# Mutating a nanobody against a HAD family hydrolase

The target is a HAD family hydrolase from a Chloroflexota bacterium, and the sequence used here may be just one domain of the protein.

Target sequence: MNVFFDVDYTILAMDGSLRPRTHEVFQEIKDRGHDLYIWSGVGLRHAEVRQHKLEPYVSDIFVKPLGKFETALTTLRIPVTPDFVIDDYPEIVYAFGGFAVKAYYLPNLLDRELDKVLQAILDFAAEGHSSDPGYCAKHNPS

The site is made mostly of loops. One stretch supplies Asp8, Tyr9, Met14, Asp15 and Gly16, and another supplies Tyr105, Leu106 and Pro107. Loop residue Arg45 and helix residue Glu48 complete it.

The binder is a 113-residue nanobody, numbered sequentially along its chain.

Starting sequence: DVQLVESGGGLVQPGGSLRLSCAASESFFRDNPMAWYRQGPGEQRELVAVIPVDGKPIYADSVKGRFTISRDNAKNMVYLLMSNLRPEDTAVYYCNRDAFGPWGQGTQVTVSS

Backbone model:
């Protein structure tokens, strides 16, 4: 599967610190044979991926669409179709299917939201759905 | 173009109060969480308070119960009401939506006896 993670408020807090469990969850996604991508509406986030040593997990980095999701991949020249999107912005998750996370604004060492994301990815890969409330089936299949 | 203008800082005695204001451009402010940060002399900038678009404010432990963040979405304004100020609150205060620039000039708060 092609798994896409947003950056701000998804894996980074507002101070730039990394959400708990990011390394462990990214490693497990890779170990399960999925391809992991990073995207952001702010731009290409190579510096943050490098700063937090996430390069071993990340297959590519893109600029994230902010709307018009039916045509966004062509417009942005993204050659990979998202199968599962993780984002705090629910509308992009509804457009592609995936998990709408609780936004990560302040550092919290007890945050375990990404463990729920991992389980939802595993359930979706095995069964095509998840029972987690954060899971969103793709709303506008073409 | 992004503009962030902080104001309301000053010199105050310990236990005093100040109210900070931040004017942001609409494109920067609209549909985004906003926050106050501060940077003391020789220190890294630290997050102080967060105000989501719709939701409850969130505070750093060092300011809980003393500071109140609020926003006016119609005016693209963010406020920080600071009460019971301490010398360790001395810093330049900035508003933003994340740690990824741009930054305004900030507003100096100095708490001294």
């Amino acid at each position: 599967m092609n798994v896409f993670f947003d950056v701000d408020y998804t894996i980074l807090a507002m101070d730039g610190s990394l959400r708990p469990r990011t390394h462990e969850v990214f490693q497990e996604i890779k170990d399960r044979g999925h391809d992991l991508y990073i995207w952001s509406g702010v731009g290409l986030r190579h510096a943050e991926v490098r700063q937090h040593k996430l390069e071993p997990y990340v297959s590519d980095i893109f600029v994230k669409p902010l709307g018009k999701f039916e045509t966004a991949l062509t417009t942005l020249r993204i050659p990979v179709t998202p199968d599962f999107v993780i984002d705090d912005y629910p509308e992009i998750v509804y457009a592609f299917g995936g998990f709408a996370v609780k936004a990560y604004y302040l550092p919290n060492l007890l945050d375990r939201e990404l463990d729920k994301v991992l389980q939802a990815i595993l359930d979706f890969a095995a069964e095509g759905h998840s029972s987690d409330p954060g899971y969103c089936a793709k709303h506008n299949p073409s | 173009d992004v503009q962030l203008v902080e104001s309301g800082g000053g010199l105050v005695q310990p236990g005093g109060s100040l109210r900070l204001s931040c004017a942001a451009s609409e494109s920067f402010f609209r549909d985004n969480p906003m926050a106050w940060y501060r940077q003391g002399p020789g220190e890294q900038r630290e997050l102080v308070a967060v105000i989501p678009v719709d939701g409850k404010p969130i505070y750093a432990d060092s300011v809980k119960g003393r500071f109140t963040i609020s926003r006016d979405n119609a005016k693209n304004m963010v406020y920080l009401l600071m009460s019971n100020l301490r010398p360790e609150d001395t810093a330049v205060y900035y508003c933003n939506r994340d740690a990824f620039g741009p930054w305004g000039q900030g507003t100096q708060v100095t708490v001294s006896s």

Every structure and binding effect described here is computed, not measured. Each round mutates the best nanobody so far, called the parent sequence, and is compared with it.

Round 1. Scoring of P33Y+A35F+I58F places its predicted binding below the parent sequence. In the parent, CDR1 residue Pro33 nestles against the target's Tyr9, Met14 and Tyr105, and Ala35 touches Met14. Ile58 in CDR2 lies against the target's Tyr105 and Leu106. With aromatic rings at all three positions, the model cannot place the nanobody reliably. Crowding is plausible, but no single mutation can be blamed.

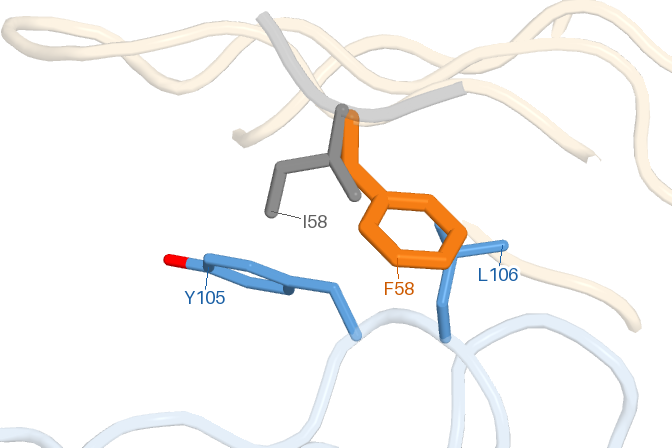
I58F near target Tyr105 and Leu106, with the variant laid onto the parent's pose; in close-ups the old side chain is gray, the new one orange and the target blue. In every panel, a dashed line is a polar contact in that particular model; the discussion ignores those that don't recur across predictions.

Round 2. After V50I, the binder is predicted to lose affinity relative to the parent sequence. Val50 in CDR2 makes hydrophobic contact with the target's Met14 and Tyr105. Isoleucine keeps that chemistry and adds only one carbon, yet leaves the binding pose uncertain, which suggests there is little spare room.

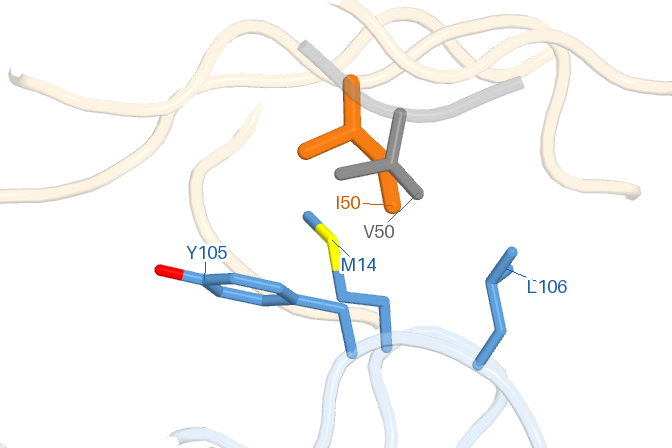
V50I with target Met14, Tyr105 and Leu106.

Round 3. For the binder carrying M34I+Y59L+A99W, modelled association is disfavored relative to the parent sequence. The nanobody's Met34 and Tyr59 only graze the target, at Met14 and Leu106 respectively. Ala99 in CDR3 does more, touching the target's Asp15 and forming a backbone-to-backbone hydrogen bond with Met14. The variant has no dependable pose. Tryptophan may be too bulky here, though the other mutations could also matter.

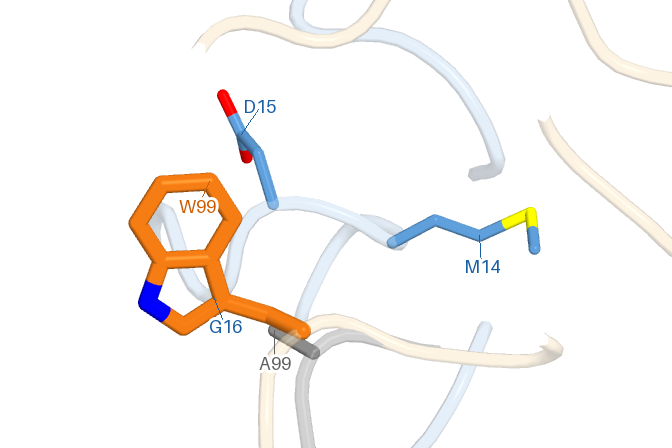
A99W with target Met14, Asp15 and Gly16.

Round 4. The computed interaction made by the P33W variant loses strength against the parent sequence. Proline is compact and stiffens the backbone, while tryptophan puts a large double ring where the target's Tyr9, Met14 and Tyr105 gather. No convincing complex emerges, perhaps because the ring does not fit or because CDR1 changes shape.

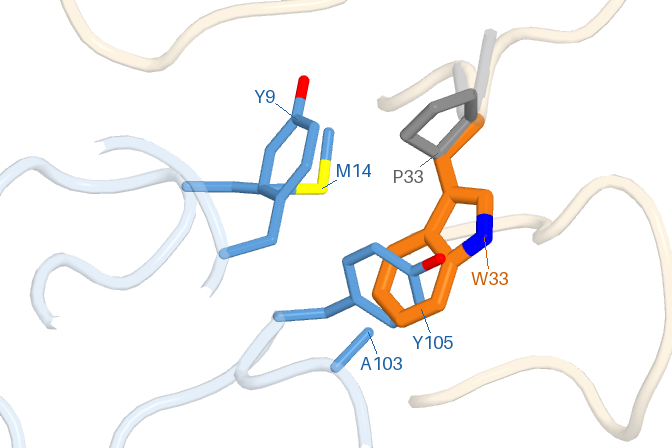
P33W laid onto the parent's pose, with target Tyr9, Met14, Ala103 and Tyr105.

Round 5. V50W scores below the parent sequence for predicted binding. As with isoleucine, valine's contacts with the target's Met14 and Tyr105 give way to an unsettled pose. Both replacements are hydrophobic and larger, so size is the likelier problem.

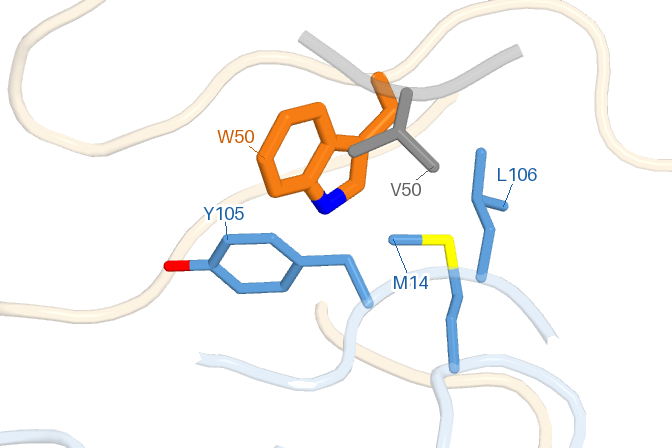
V50W with target Met14, Tyr105 and Leu106.

Round 6. After D98N, the binder is expected to gain affinity over the parent sequence. Asp98 in CDR3 holds a negative charge close to another on the target's Asp8. Asparagine is nearly the same shape but neutral, and its amide donates a hydrogen bond to Asp8. Trading repulsion for attraction probably explains the gain, and the nanobody's Phe100 also picks up a contact with the target's Leu12. D98N joins the parent sequence.

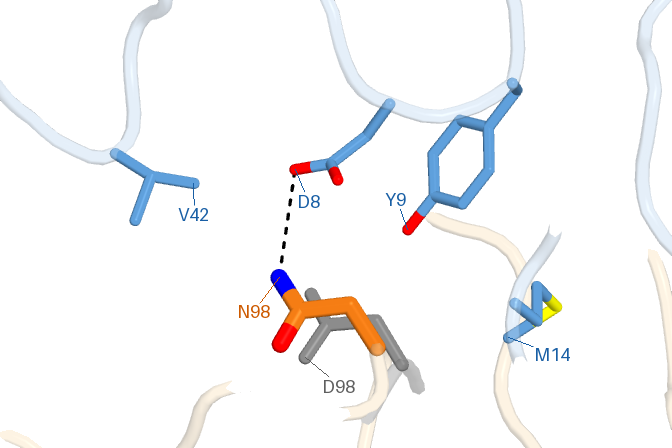
D98N with target Asp8, Tyr9, Met14 and Val42.

Round 7. With I58L, predicted association is favored over the parent sequence. Both side chains rest against the target's Tyr105 and Leu106, so the contacts alone do not explain the difference. Leucine branches one carbon farther from the backbone and may suit this hydrophobic surface better. I58L is carried forward.

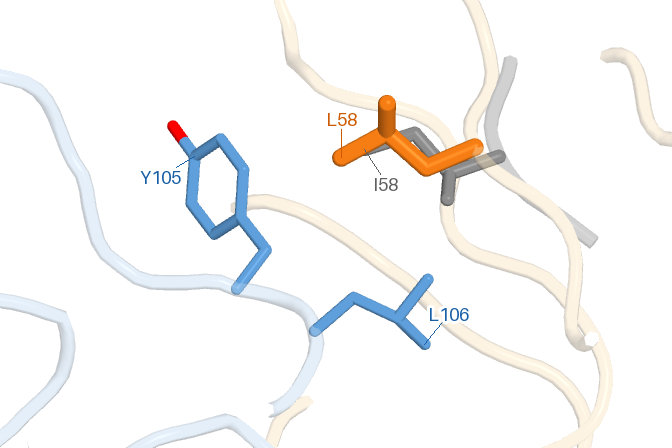
I58L with target Tyr105 and Leu106.

Round 8. The modelled interaction made by the P33L variant is far weaker than that of the parent sequence. Leucine could in principle suit the target's Tyr9, Met14 and Tyr105, but the model finds no clear way to dock the variant. Being hydrophobic appears insufficient without proline's compact, rigid shape.

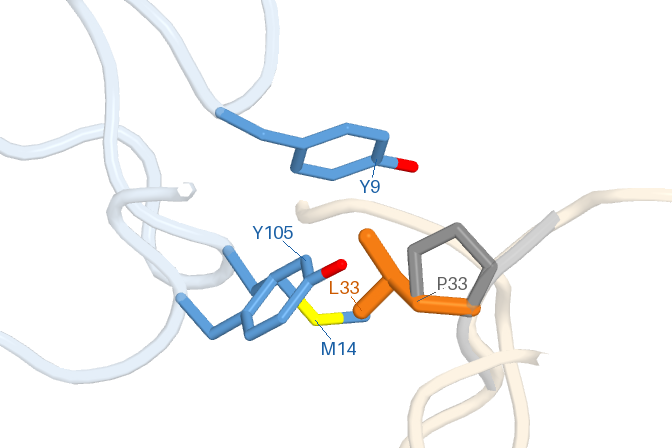
P33L laid onto the parent's pose, with target Tyr9, Met14 and Tyr105.

Round 9. Scoring of P52D+R97K+A99R puts predicted binding far below the parent sequence. Asp52 in CDR2 still touches the target's Tyr105, and Lys97 in CDR3 keeps arginine's backbone hydrogen bond to Tyr9. Arg99 lies along the target's Asp15 and Gly16 but lacks alanine's backbone bond to Met14. That change, or a charge replacing proline beside an aromatic ring, could contribute, but the effects cannot be separated.

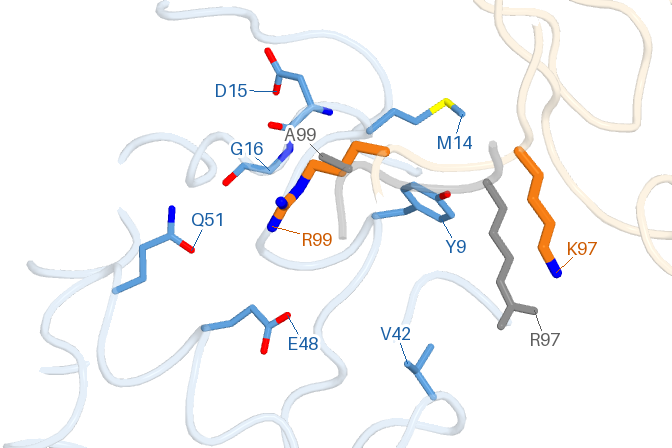
A99R and R97K with target Tyr9, Met14, Asp15, Gly16, Val42, Glu48 and Gln51.

Round 10. After N98V, the binder shows a large predicted loss in affinity relative to the parent sequence. In the current parent's model, Asn98 only brushes the target's Asp8 and Met14, so its hydrogen bond is not a constant feature. Even so, valine leaves the pose unresolved. A branched, nonpolar side chain may be a poor neighbor for the carboxylate of Asp8.

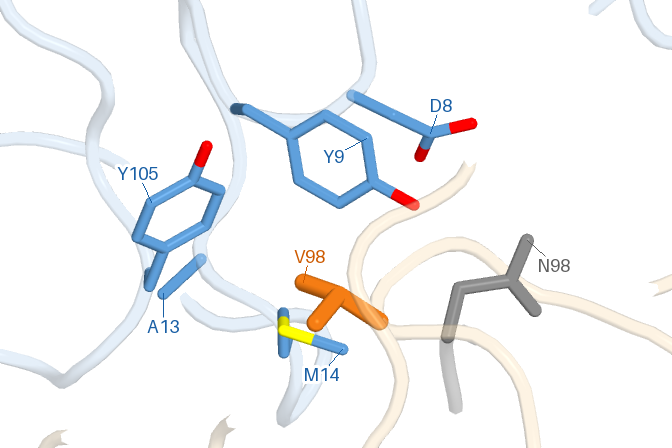
N98V laid onto the parent's pose, with target Asp8, Tyr9, Ala13, Met14 and Tyr105.

Round 11. For the binder carrying N98D, computed association is disfavored relative to the parent sequence. This reversal swaps asparagine's light contacts for a negative charge beside the target's Asp8 again. It supports charge repulsion as the explanation for round 6, and Asn98 stays.

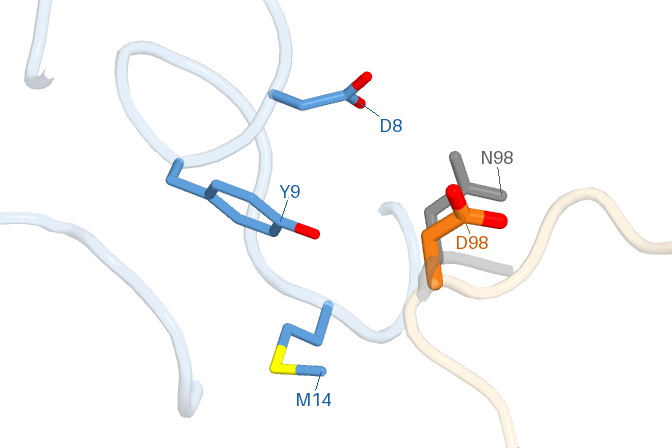
N98D with target Asp8, Tyr9 and Met14.

Round 12. The predicted interaction made by the K56S+A99V+F100N variant gains strength over the parent sequence. Position 56 in CDR2 has no steady target contact as either lysine or serine. Val99 keeps the contact with the target's Asp15 but loses the backbone bond to Met14, so that bond appears dispensable. Phe100 lies against the target's Leu12, Gly16 and Glu48, whereas Asn100 hydrogen-bonds to Glu48. An amide is a natural partner for a carboxylate, though this round cannot assign the credit. All three mutations are kept.

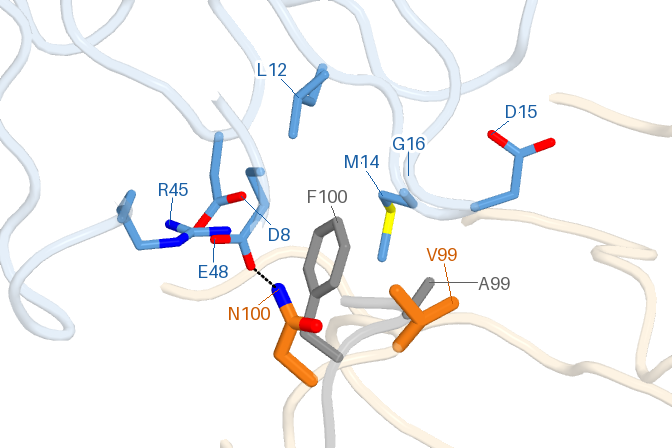
F100N and A99V with target Asp8, Leu12, Met14, Asp15, Gly16, Arg45 and Glu48.

Round 13. L58I+Y59R+N98S ranks below the parent sequence in predicted binding. Ile58 still meets the target's Tyr105 and Leu106, and Arg59, like tyrosine, hardly reaches Leu106. Asn98 hydrogen-bonds to the target's Asp8 in this parent, but the shorter serine only skims Asp8 and Met14. The variant loses even though Val50 gains a contact with the target's Leu106 and Val99 forms the backbone bond to Met14. Undoing I58L and losing the Asp8 bond are both plausible causes.

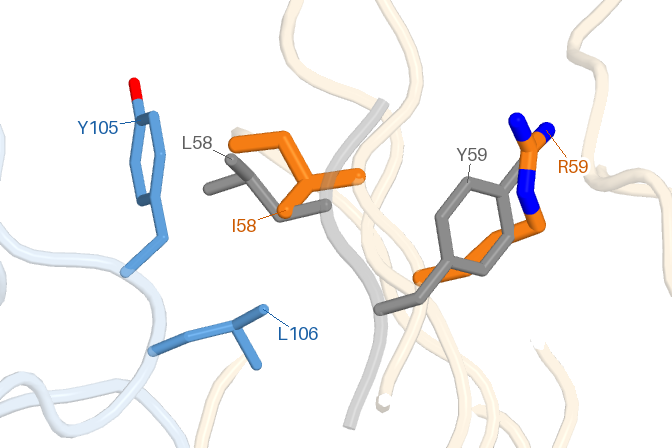
L58I and Y59R with target Tyr105 and Leu106.

Round 14. After F28N, the binder is expected to lose affinity relative to the parent sequence. Neither residue at this CDR1 position makes lasting contact with the target, so the interface offers no explanation. Phenylalanine might help support the loop's shape.

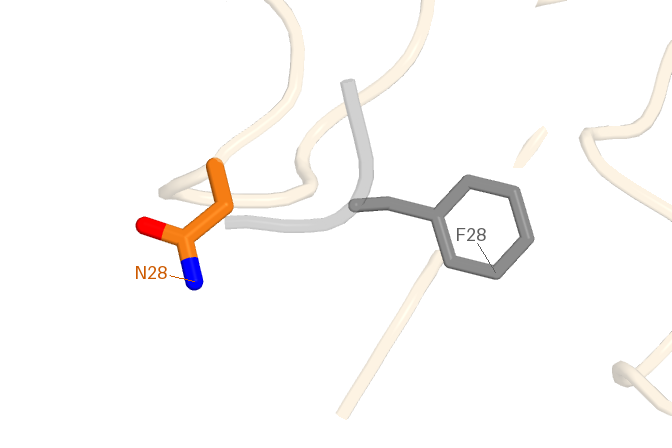
F28N, with the parent laid onto the variant's pose and no target residue close enough to draw.

Round 15. For the binder carrying P33W, modelled association is strongly disfavored relative to the parent sequence. As in round 4, replacing proline against the target's Tyr9, Met14 and Tyr105 leaves no trustworthy pose. The mutations adopted since then do not appear to make room for tryptophan.

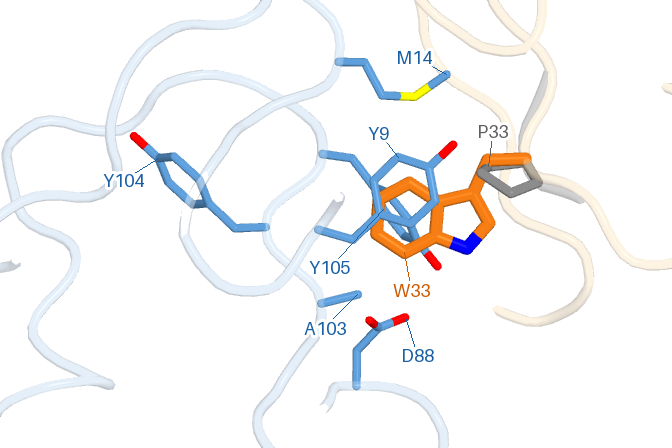
P33W laid onto the parent's pose, with target Tyr9, Met14, Asp88, Ala103, Tyr104 and Tyr105.

Round 16. The computed interaction made by the N100G variant loses strength against the parent sequence. Glycine gives up the hydrogen bond to the target's Glu48 and makes no steady contact in its place. This single mutation suggests that the Asn100 side chain contributes, although glycine may also loosen CDR3.

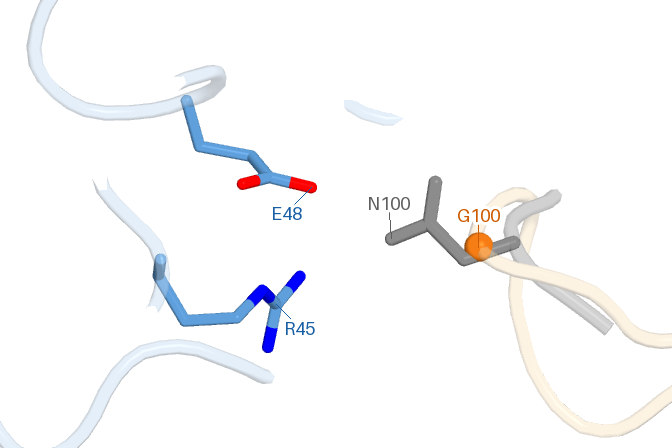
N100G with target Arg45 and Glu48.

The best design is the one from round 12, which carries K56S+I58L+D98N+A99V+F100N. Its predicted binding is far better than that of the starting nanobody, and its modelled interface is moderately confident.

Final sequence: DVQLVESGGGLVQPGGSLRLSCAASESFFRDNPMAWYRQGPGEQRELVAVIPVDGSPLYADSVKGRFTISRDNAKNMVYLLMSNLRPEDTAVYYCNRNVNGPWGQGTQVTVSS

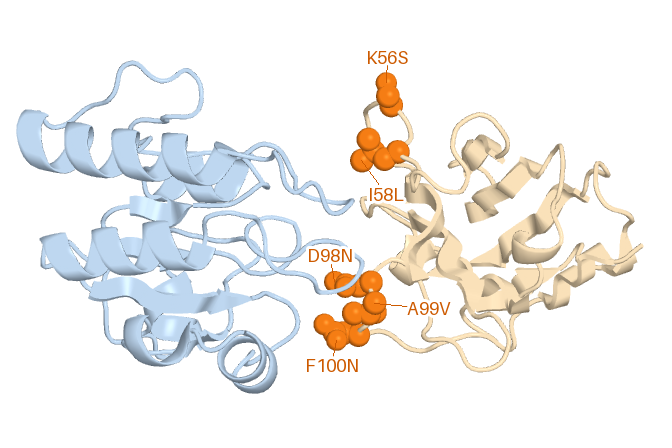
The final complex, with the target pale blue, the binder pale orange and side chains that differ from the start as orange spheres.

The predictions favor a close hydrophobic fit around the target's Tyr9, Met14, Tyr105 and Leu106. The nanobody supplies it with compact Pro33, Ala35, Val50 and Pro52, along with framework Leu47 and with Leu58, which is preferred to isoleucine. Framework Tyr37 hydrogen-bonds to the backbone of the target's Met14, Arg97 makes a backbone hydrogen bond to Tyr9, and a modest side chain, Val99, rests against Asp15.

Opposite the target's acidic residues, the predictions favor neutral hydrogen-bond donors in CDR3: Asn98 for Asp8 and Asn100 for Glu48. They argue against larger side chains at binder positions 33 and 50, a negative charge or valine at 98, glycine at 100, and swapping Phe28 for asparagine.